Engineer: The target is Arabidopsis thaliana cell wall / vacuolar inhibitor of fructosidase 2, and the binder is a nanobody.

Target sequence: KSNTTTIIESTCKTTNYYKFCVSALKSDPRSPTADTKGLASIMVGVGMTNATSTANYIAGNLSATVKDTVLKKVLQDCSEKYALAADSLRLTIQDLDDEAYDYASMHVLAAQDYPNVCRNIFRRVKGLAYPVEIRRREASLRRICGVVSGILDRLVE

Starting nanobody: EVQLVESGGGLVQPGGSLTLSCAASGFTISKYDVAWYRQAPGKKRELVAGIYEAGFPYYDDSVKGRFTISRDNAKNSVYLQMNSLRAEDTAVYYCARAPGDNFDEDDLVWGQGTLVTVSS

The predicted pose of the binder on its target:
Amino acid sequence: KSNTTTIIESTCKTTNYYKFCVSALKSDPRSPTADTKGLASIMVGVGMTNATSTANYIAGNLSATVKDTVLKKVLQDCSEKYALAADSLRLTIQDLDDEAYDYASMHVLAAQDYPNVCRNIFRRVKGLAYPVEIRRREASLRRICGVVSGILDRLVE
Amino acid sequence: EVQLVESGGGLVQPGGSLTLSCAASGFTISKYDVAWYRQAPGKKRELVAGIYEAGFPYYDDSVKGRFTISRDNAKNSVYLQMNSLRAEDTAVYYCARAPGDNFDEDDLVWGQGTLVTVSS
Repeated sequence: KSNTTTIIESTCKTTNYYKFCVSALKSDPRSPTADTKGLASIMVGVGMTNATSTANYIAGNLSATVKDTVLKKVLQDCSEKYALAADSLRLTIQDLDDEAYDYASMHVLAAQDYPNVCRNIFRRVKGLAYPVEIRRREASLRRICGVVSGILDRLVE
Repeated sequence: EVQLVESGGGLVQPGGSLTLSCAASGFTISKYDVAWYRQAPGKKRELVAGIYEAGFPYYDDSVKGRFTISRDNAKNSVYLQMNSLRAEDTAVYYCARAPGDNFDEDDLVWGQGTLVTVSS
């Protein structure tokens, strides 16, 4: 009889986002043959796409259409933070390939922190509201990074 | 105004099929996690299927292989294709918008529901 507790399920049990983790990994065609390192890499890819899309959204859809120079600068700074988050996740892929799991964990933590920096920039500027769509994207990336961190905990001993 | 409107419920024979629709207004459906719940008389509301904002589907074990969730961004709608229906699928089906992994009732936006009755 086949193993009814798959590596995906056992891997995702260590995360705070079990249903999301399982659904995301099962949606990727590489997952059926992946080990834990491969599953982490798949989830990092989901995060890279999310962070890059958010950086582009802020720059192209928000910053480019705003006339207030203070708000425009804050949005540009936020876009840069999401680009840095994407860069950190790209480094995480390299770390996984090198089996440098301590470095992978550190780079995921950095990626998870860059959205916080964007939020804090908004809070420091009097009279600026933190856009709802950025808040949603912050939460989405946090979920993804949280899953990656949970998977990496199984690899770091 | 944020709204979800379900449709497509009805009376169907065991083994039959129905397609439920959930039309969203006041928000862009592809930017949120959206799920179908059901509630049979005298029972707790239970999560049936969901689709995460990134497009990943989730299915409860009781409907896996029989139900399919899909999303049409152009129509701002989510669908639940229900095949091989059984008497125990009889319930009011609710569409809900949820931002989190658990799809719990906190912070959810609910539709009014559509009745599915599976009966000989």

Where is the site?

Analyst: It is mostly helical, including target residues K19 to S27 and V132 to R143, with Y17 in a loop. Numbering runs sequentially along each chain, with no antibody scheme. All structures and outcomes here are computed, not measured.

Engineer: Trial 1 is K31S in CDR1. The lysine rests against target E133 and R136, its backbone hydrogen-bonding to R136. What happens?

Analyst: The edit is predicted to be advantageous and gives the current lead. Serine hydrogen-bonds to target E133. Removing a positive charge beside R136 probably helps.

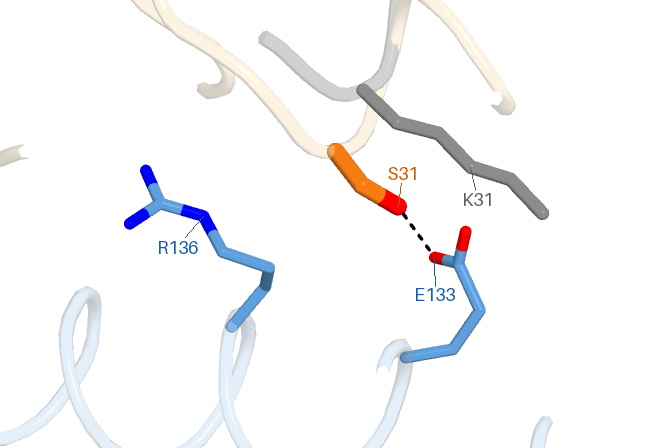
K31S beside target E133 and R136, with the old side chain gray, the new one orange and target residues blue. These views use one predicted model apiece and draw its polar contacts as dashes; the text follows the consensus of the predictions, so the two can differ.

Engineer: Trial 2 is D101Y in CDR3, where aspartate touches target R143 and makes a backbone hydrogen bond to it.

Analyst: The calculation disfavors it, so D101 stays. Tyrosine lies against target Y17 and R143, but the backbone bond goes, as does binder S31's bond to E133. Losing an acid near arginine may also cost something.

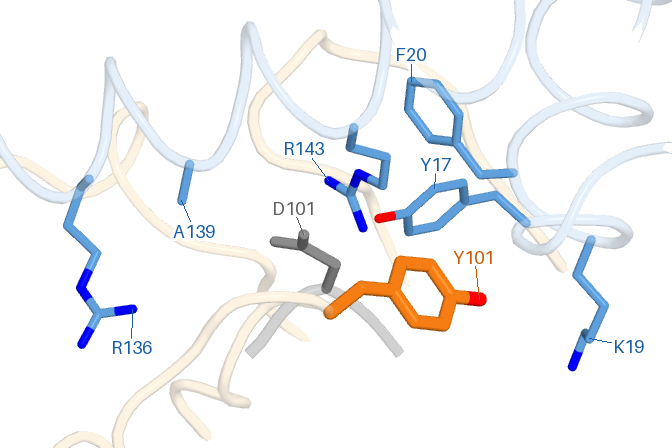
D101Y with target residues including Y17, A139 and R143.

Engineer: Trial 3 combines Y52I, F56Y and P57T in CDR2. Y52 touches target K19, F20, S23 and R143 and hydrogen-bonds to F20's backbone. F56 covers target F20, S23, A24, S27 and V46, and P57's backbone bonds to S23.

Analyst: The combination is predicted to be severely damaging and is dropped. The nanobody has no reliable placement, so new contacts cannot be read. Disrupted packing around target F20 is plausible, but no single edit can be blamed.

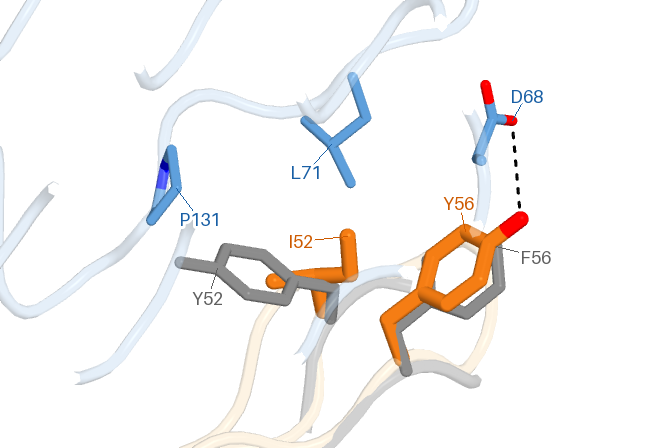
F56Y and Y52I, with the old binder overlaid on the new pose, near target D68, L71 and P131.

Engineer: Trial 4 is F56I alone, on that patch from target F20 to V46. How does it fare?

Analyst: It is predicted to be tolerated, leaving the current lead unchanged. Isoleucine keeps target F20, S23 and A24 but loses S27 and V46. A smaller hydrophobic group may suffice, perhaps helped by binder T28 now meeting target Y57.

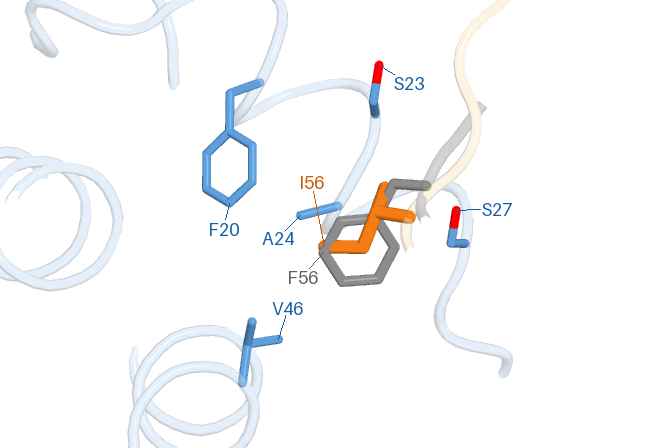
F56I with target F20, S23, A24, S27 and V46.

Engineer: Trial 5 is Y58L in CDR2, where tyrosine leans on target K19.

Analyst: This design is superior by the score and becomes the current lead. Leucine only grazes target K19 and S23, and the contacts do not explain the gain.

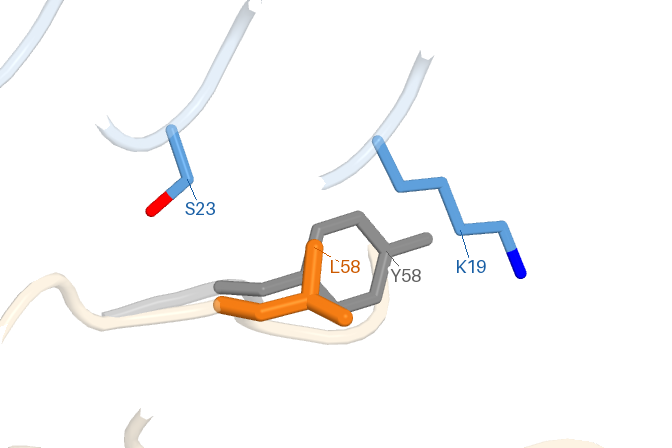
Y58L with target K19 and S23.

Engineer: Trial 6 is L58D, replacing that leucine at the edge of target K19 and S23. What follows?

Analyst: It is disfavored by the calculation, and leucine stays. Aspartate hardly reaches K19 and forms no salt bridge, while binder Y52 loses contact with target S23. The acid may give up some hydration without gaining a partner.

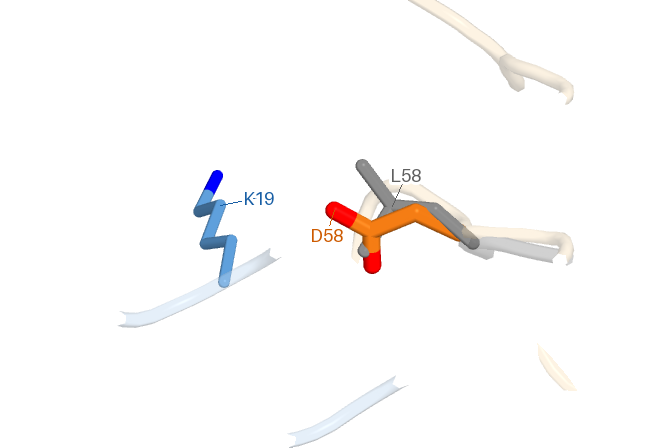
L58D with target K19.

Engineer: Trial 7 brings S31D, F56I and A98V. S31 hydrogen-bonds to target E133, F56 covers the target's F20 patch, and A98 in CDR3 has no consistent contact.

Analyst: The result is far inferior by the score and is discarded. No dependable binding arrangement emerges. Since F56I alone is tolerated in an earlier lead, suspicion falls on repulsion between binder D31 and target E133, or on valine reshaping CDR3, but neither is isolated.

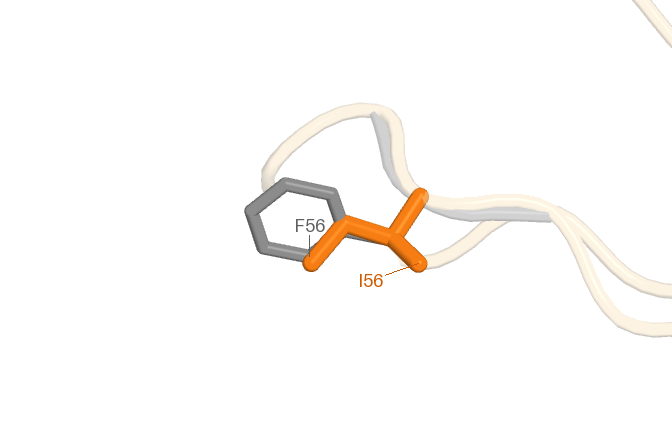
F56I, with the old binder overlaid on the new pose.

Engineer: Trial 8 returns to D101Y. In the current lead, the aspartate rests against target Y17.

Analyst: It is predicted to be damaging here too, so D101 remains. Tyrosine leaves Y17 for target R136, A139 and S140. With different contacts giving the same outcome, this basic surface seems to prefer the small acid to a ring.

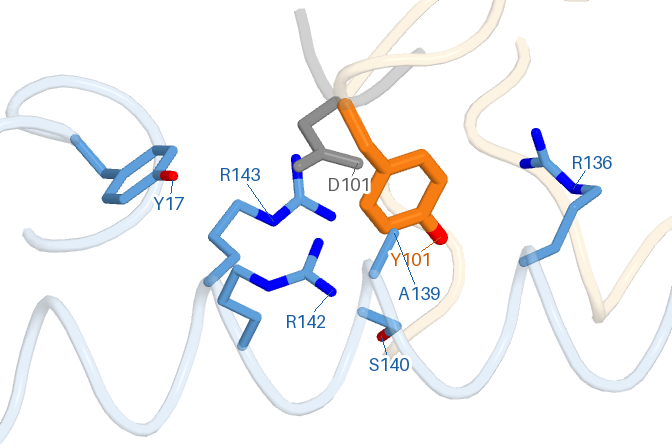
D101Y with target residues including Y17, R136, A139 and S140.

Engineer: Trial 9 repeats F56I, now alongside binder L58. The phenylalanine still touches target F20, S23, A24, S27 and V46.

Analyst: The two designs are about level by the score, and F56 stays. Isoleucine holds only target S23 and A24. New hydrogen bonds from binder T28 and S30 to target Y57 and R137, respectively, may offset the lost packing.

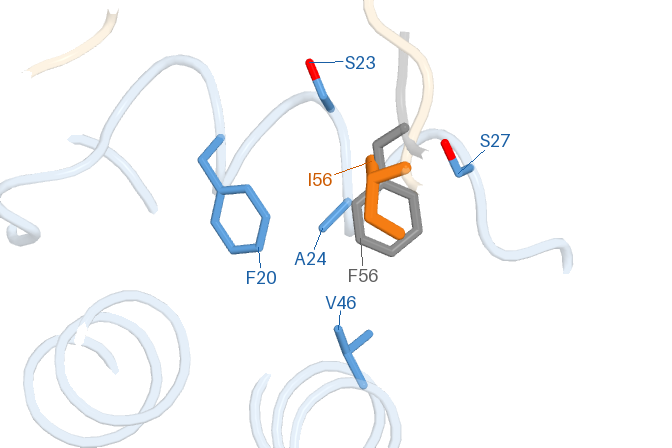
F56I beside target F20, S23, A24, S27 and V46.

Engineer: Trial 10 is Y32A in CDR1, where the tyrosine lies against target R136. What is predicted?

Analyst: The edit is predicted to be tolerated, though it is not carried forward. Alanine still touches R136, and binder R97 gains a salt bridge with target E133 while also nearing R136's like charge. The ring appears dispensable.

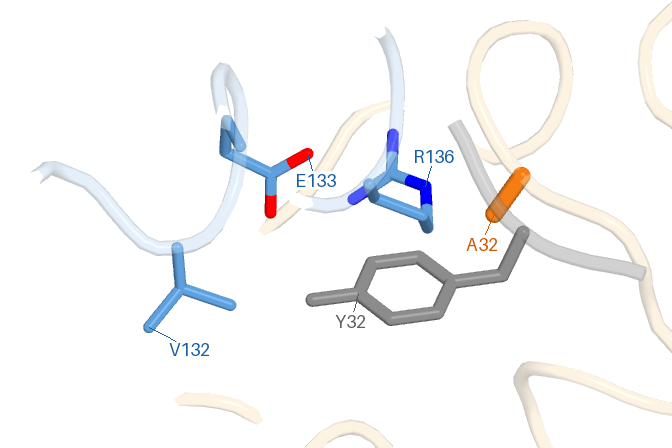
Y32A with target V132, E133 and R136.

Engineer: Trial 11 is D104E in CDR3. The aspartate forms a salt bridge with target K19.

Analyst: The calculation neither favors nor disfavors it, so the current lead stands. Glutamate keeps the bridge, suggesting that either length of acid serves.

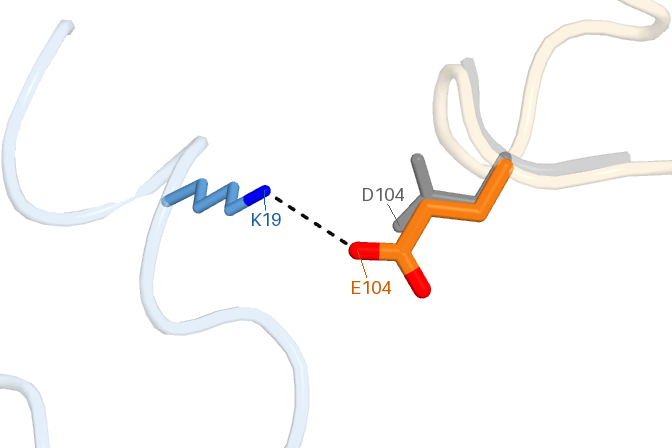
D104E with target K19.

Engineer: Trial 12 joins F56I, P57A and D101E. The old residues respectively cover the target's F20 patch, bond through the backbone to target S23, and touch target Y17.

Analyst: Together they are inferior by the score and are set aside. Glutamate gains hydrogen bonds to target Y17 and R143 and a salt bridge with R142. However, isoleucine covers less surface, and position 57 loses its bond to S23. Removing proline may loosen CDR2, although the edits' effects cannot be separated.

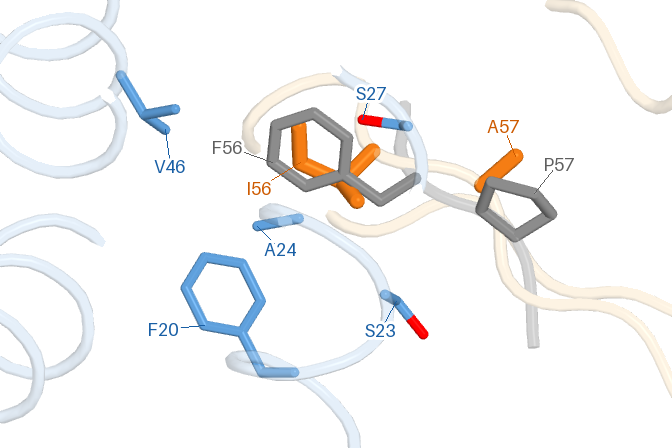
F56I and P57A with target F20, S23, A24, S27 and V46.

Engineer: Trial 13 combines S31Y and D33Y in CDR1 with G100D in CDR3. S31 hydrogen-bonds to target E133, D33 forms a salt bridge with target R143, and G100 brushes target R136.

Analyst: The set is favored by the calculation and becomes the current lead. Y31 hydrogen-bonds to target Y57, lies against E133 and R136, and bonds to R136 through its backbone. Binder Y33 has no lasting contact, but D100 takes over the bridge to R143, and binder N102 bonds to the backbone of target A139. Better anchoring of CDR3 may explain the gain, but no edit earns the credit alone.

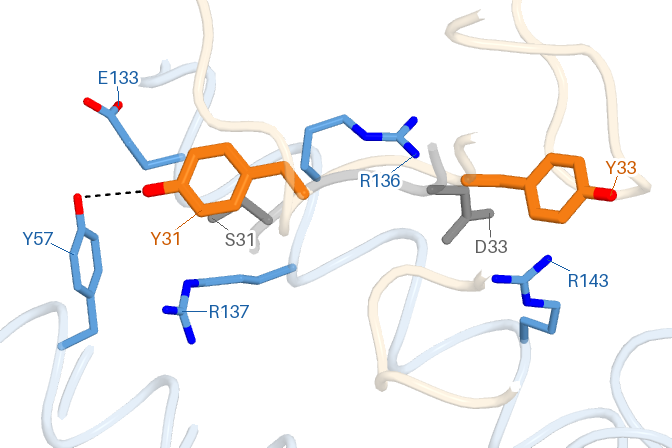
S31Y and D33Y with target Y57, E133, R136, R137 and R143.

Engineer: Trial 14 is Y31S, replacing the tyrosine that meets target Y57, E133 and R136. How does it compare?

Analyst: The reversal is predicted to be tolerated, and the current lead keeps Y31. Serine loses target Y57 but hydrogen-bonds to E133 and retains the R136 contacts. The preceding gain therefore probably comes from D33Y, G100D or both.

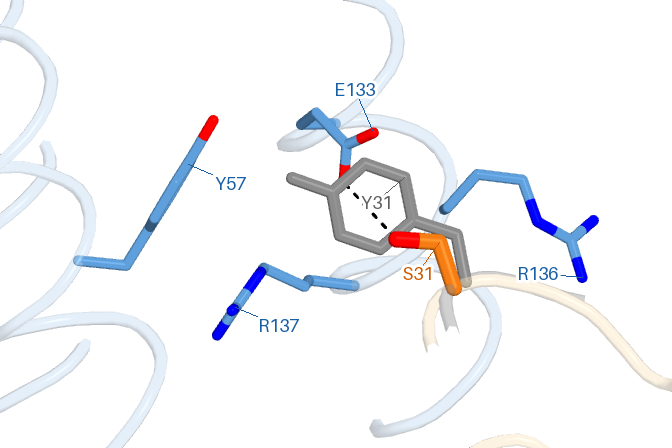
Y31S with target Y57, E133, R136 and R137.

Engineer: Which design is best overall?

Analyst: The one from trial 13, carrying K31Y, D33Y, Y58L and G100D. It is far superior to the start by the score, with moderate confidence in its predicted interface.

Final sequence: EVQLVESGGGLVQPGGSLTLSCAASGFTISYYYVAWYRQAPGKKRELVAGIYEAGFPLYDDSVKGRFTISRDNAKNSVYLQMNSLRAEDTAVYYCARAPDDNFDEDDLVWGQGTLVTVSS

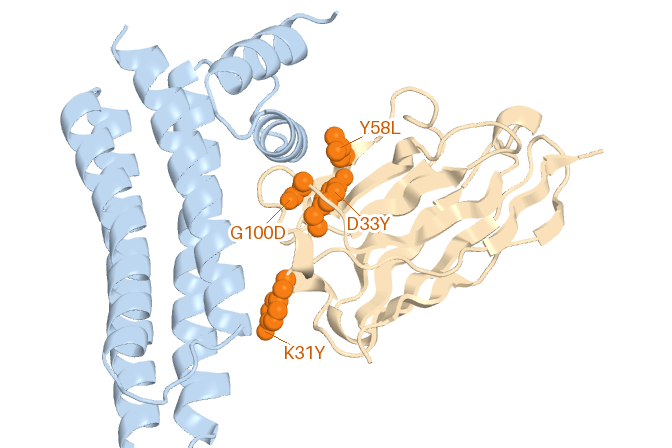
The whole final complex, with the target pale blue, the binder pale orange and side chains that differ from the start as orange spheres.

Engineer: What does this target want from a binder?

Analyst: The predictions favor hydrophobic packing around target F20 and acids facing the arginine-rich helix. Binder Y52 and F56 supply the packing, with P57's backbone bonding to target S23, and isoleucine is acceptable at 56. Binder E53, D100 and D101 pair with target R143, and binder D107 with target R136. Serine or tyrosine suits position 31, leucine is preferred at 58, and Y33 is favored together with D100. Position 32 tolerates alanine, and 104 takes either acid.

The predictions argue against lysine at 31, aspartate at 58 and tyrosine at 101. They also disfavor the combined edits that replace P57, and the set containing S31D and A98V, though the individual causes remain unresolved.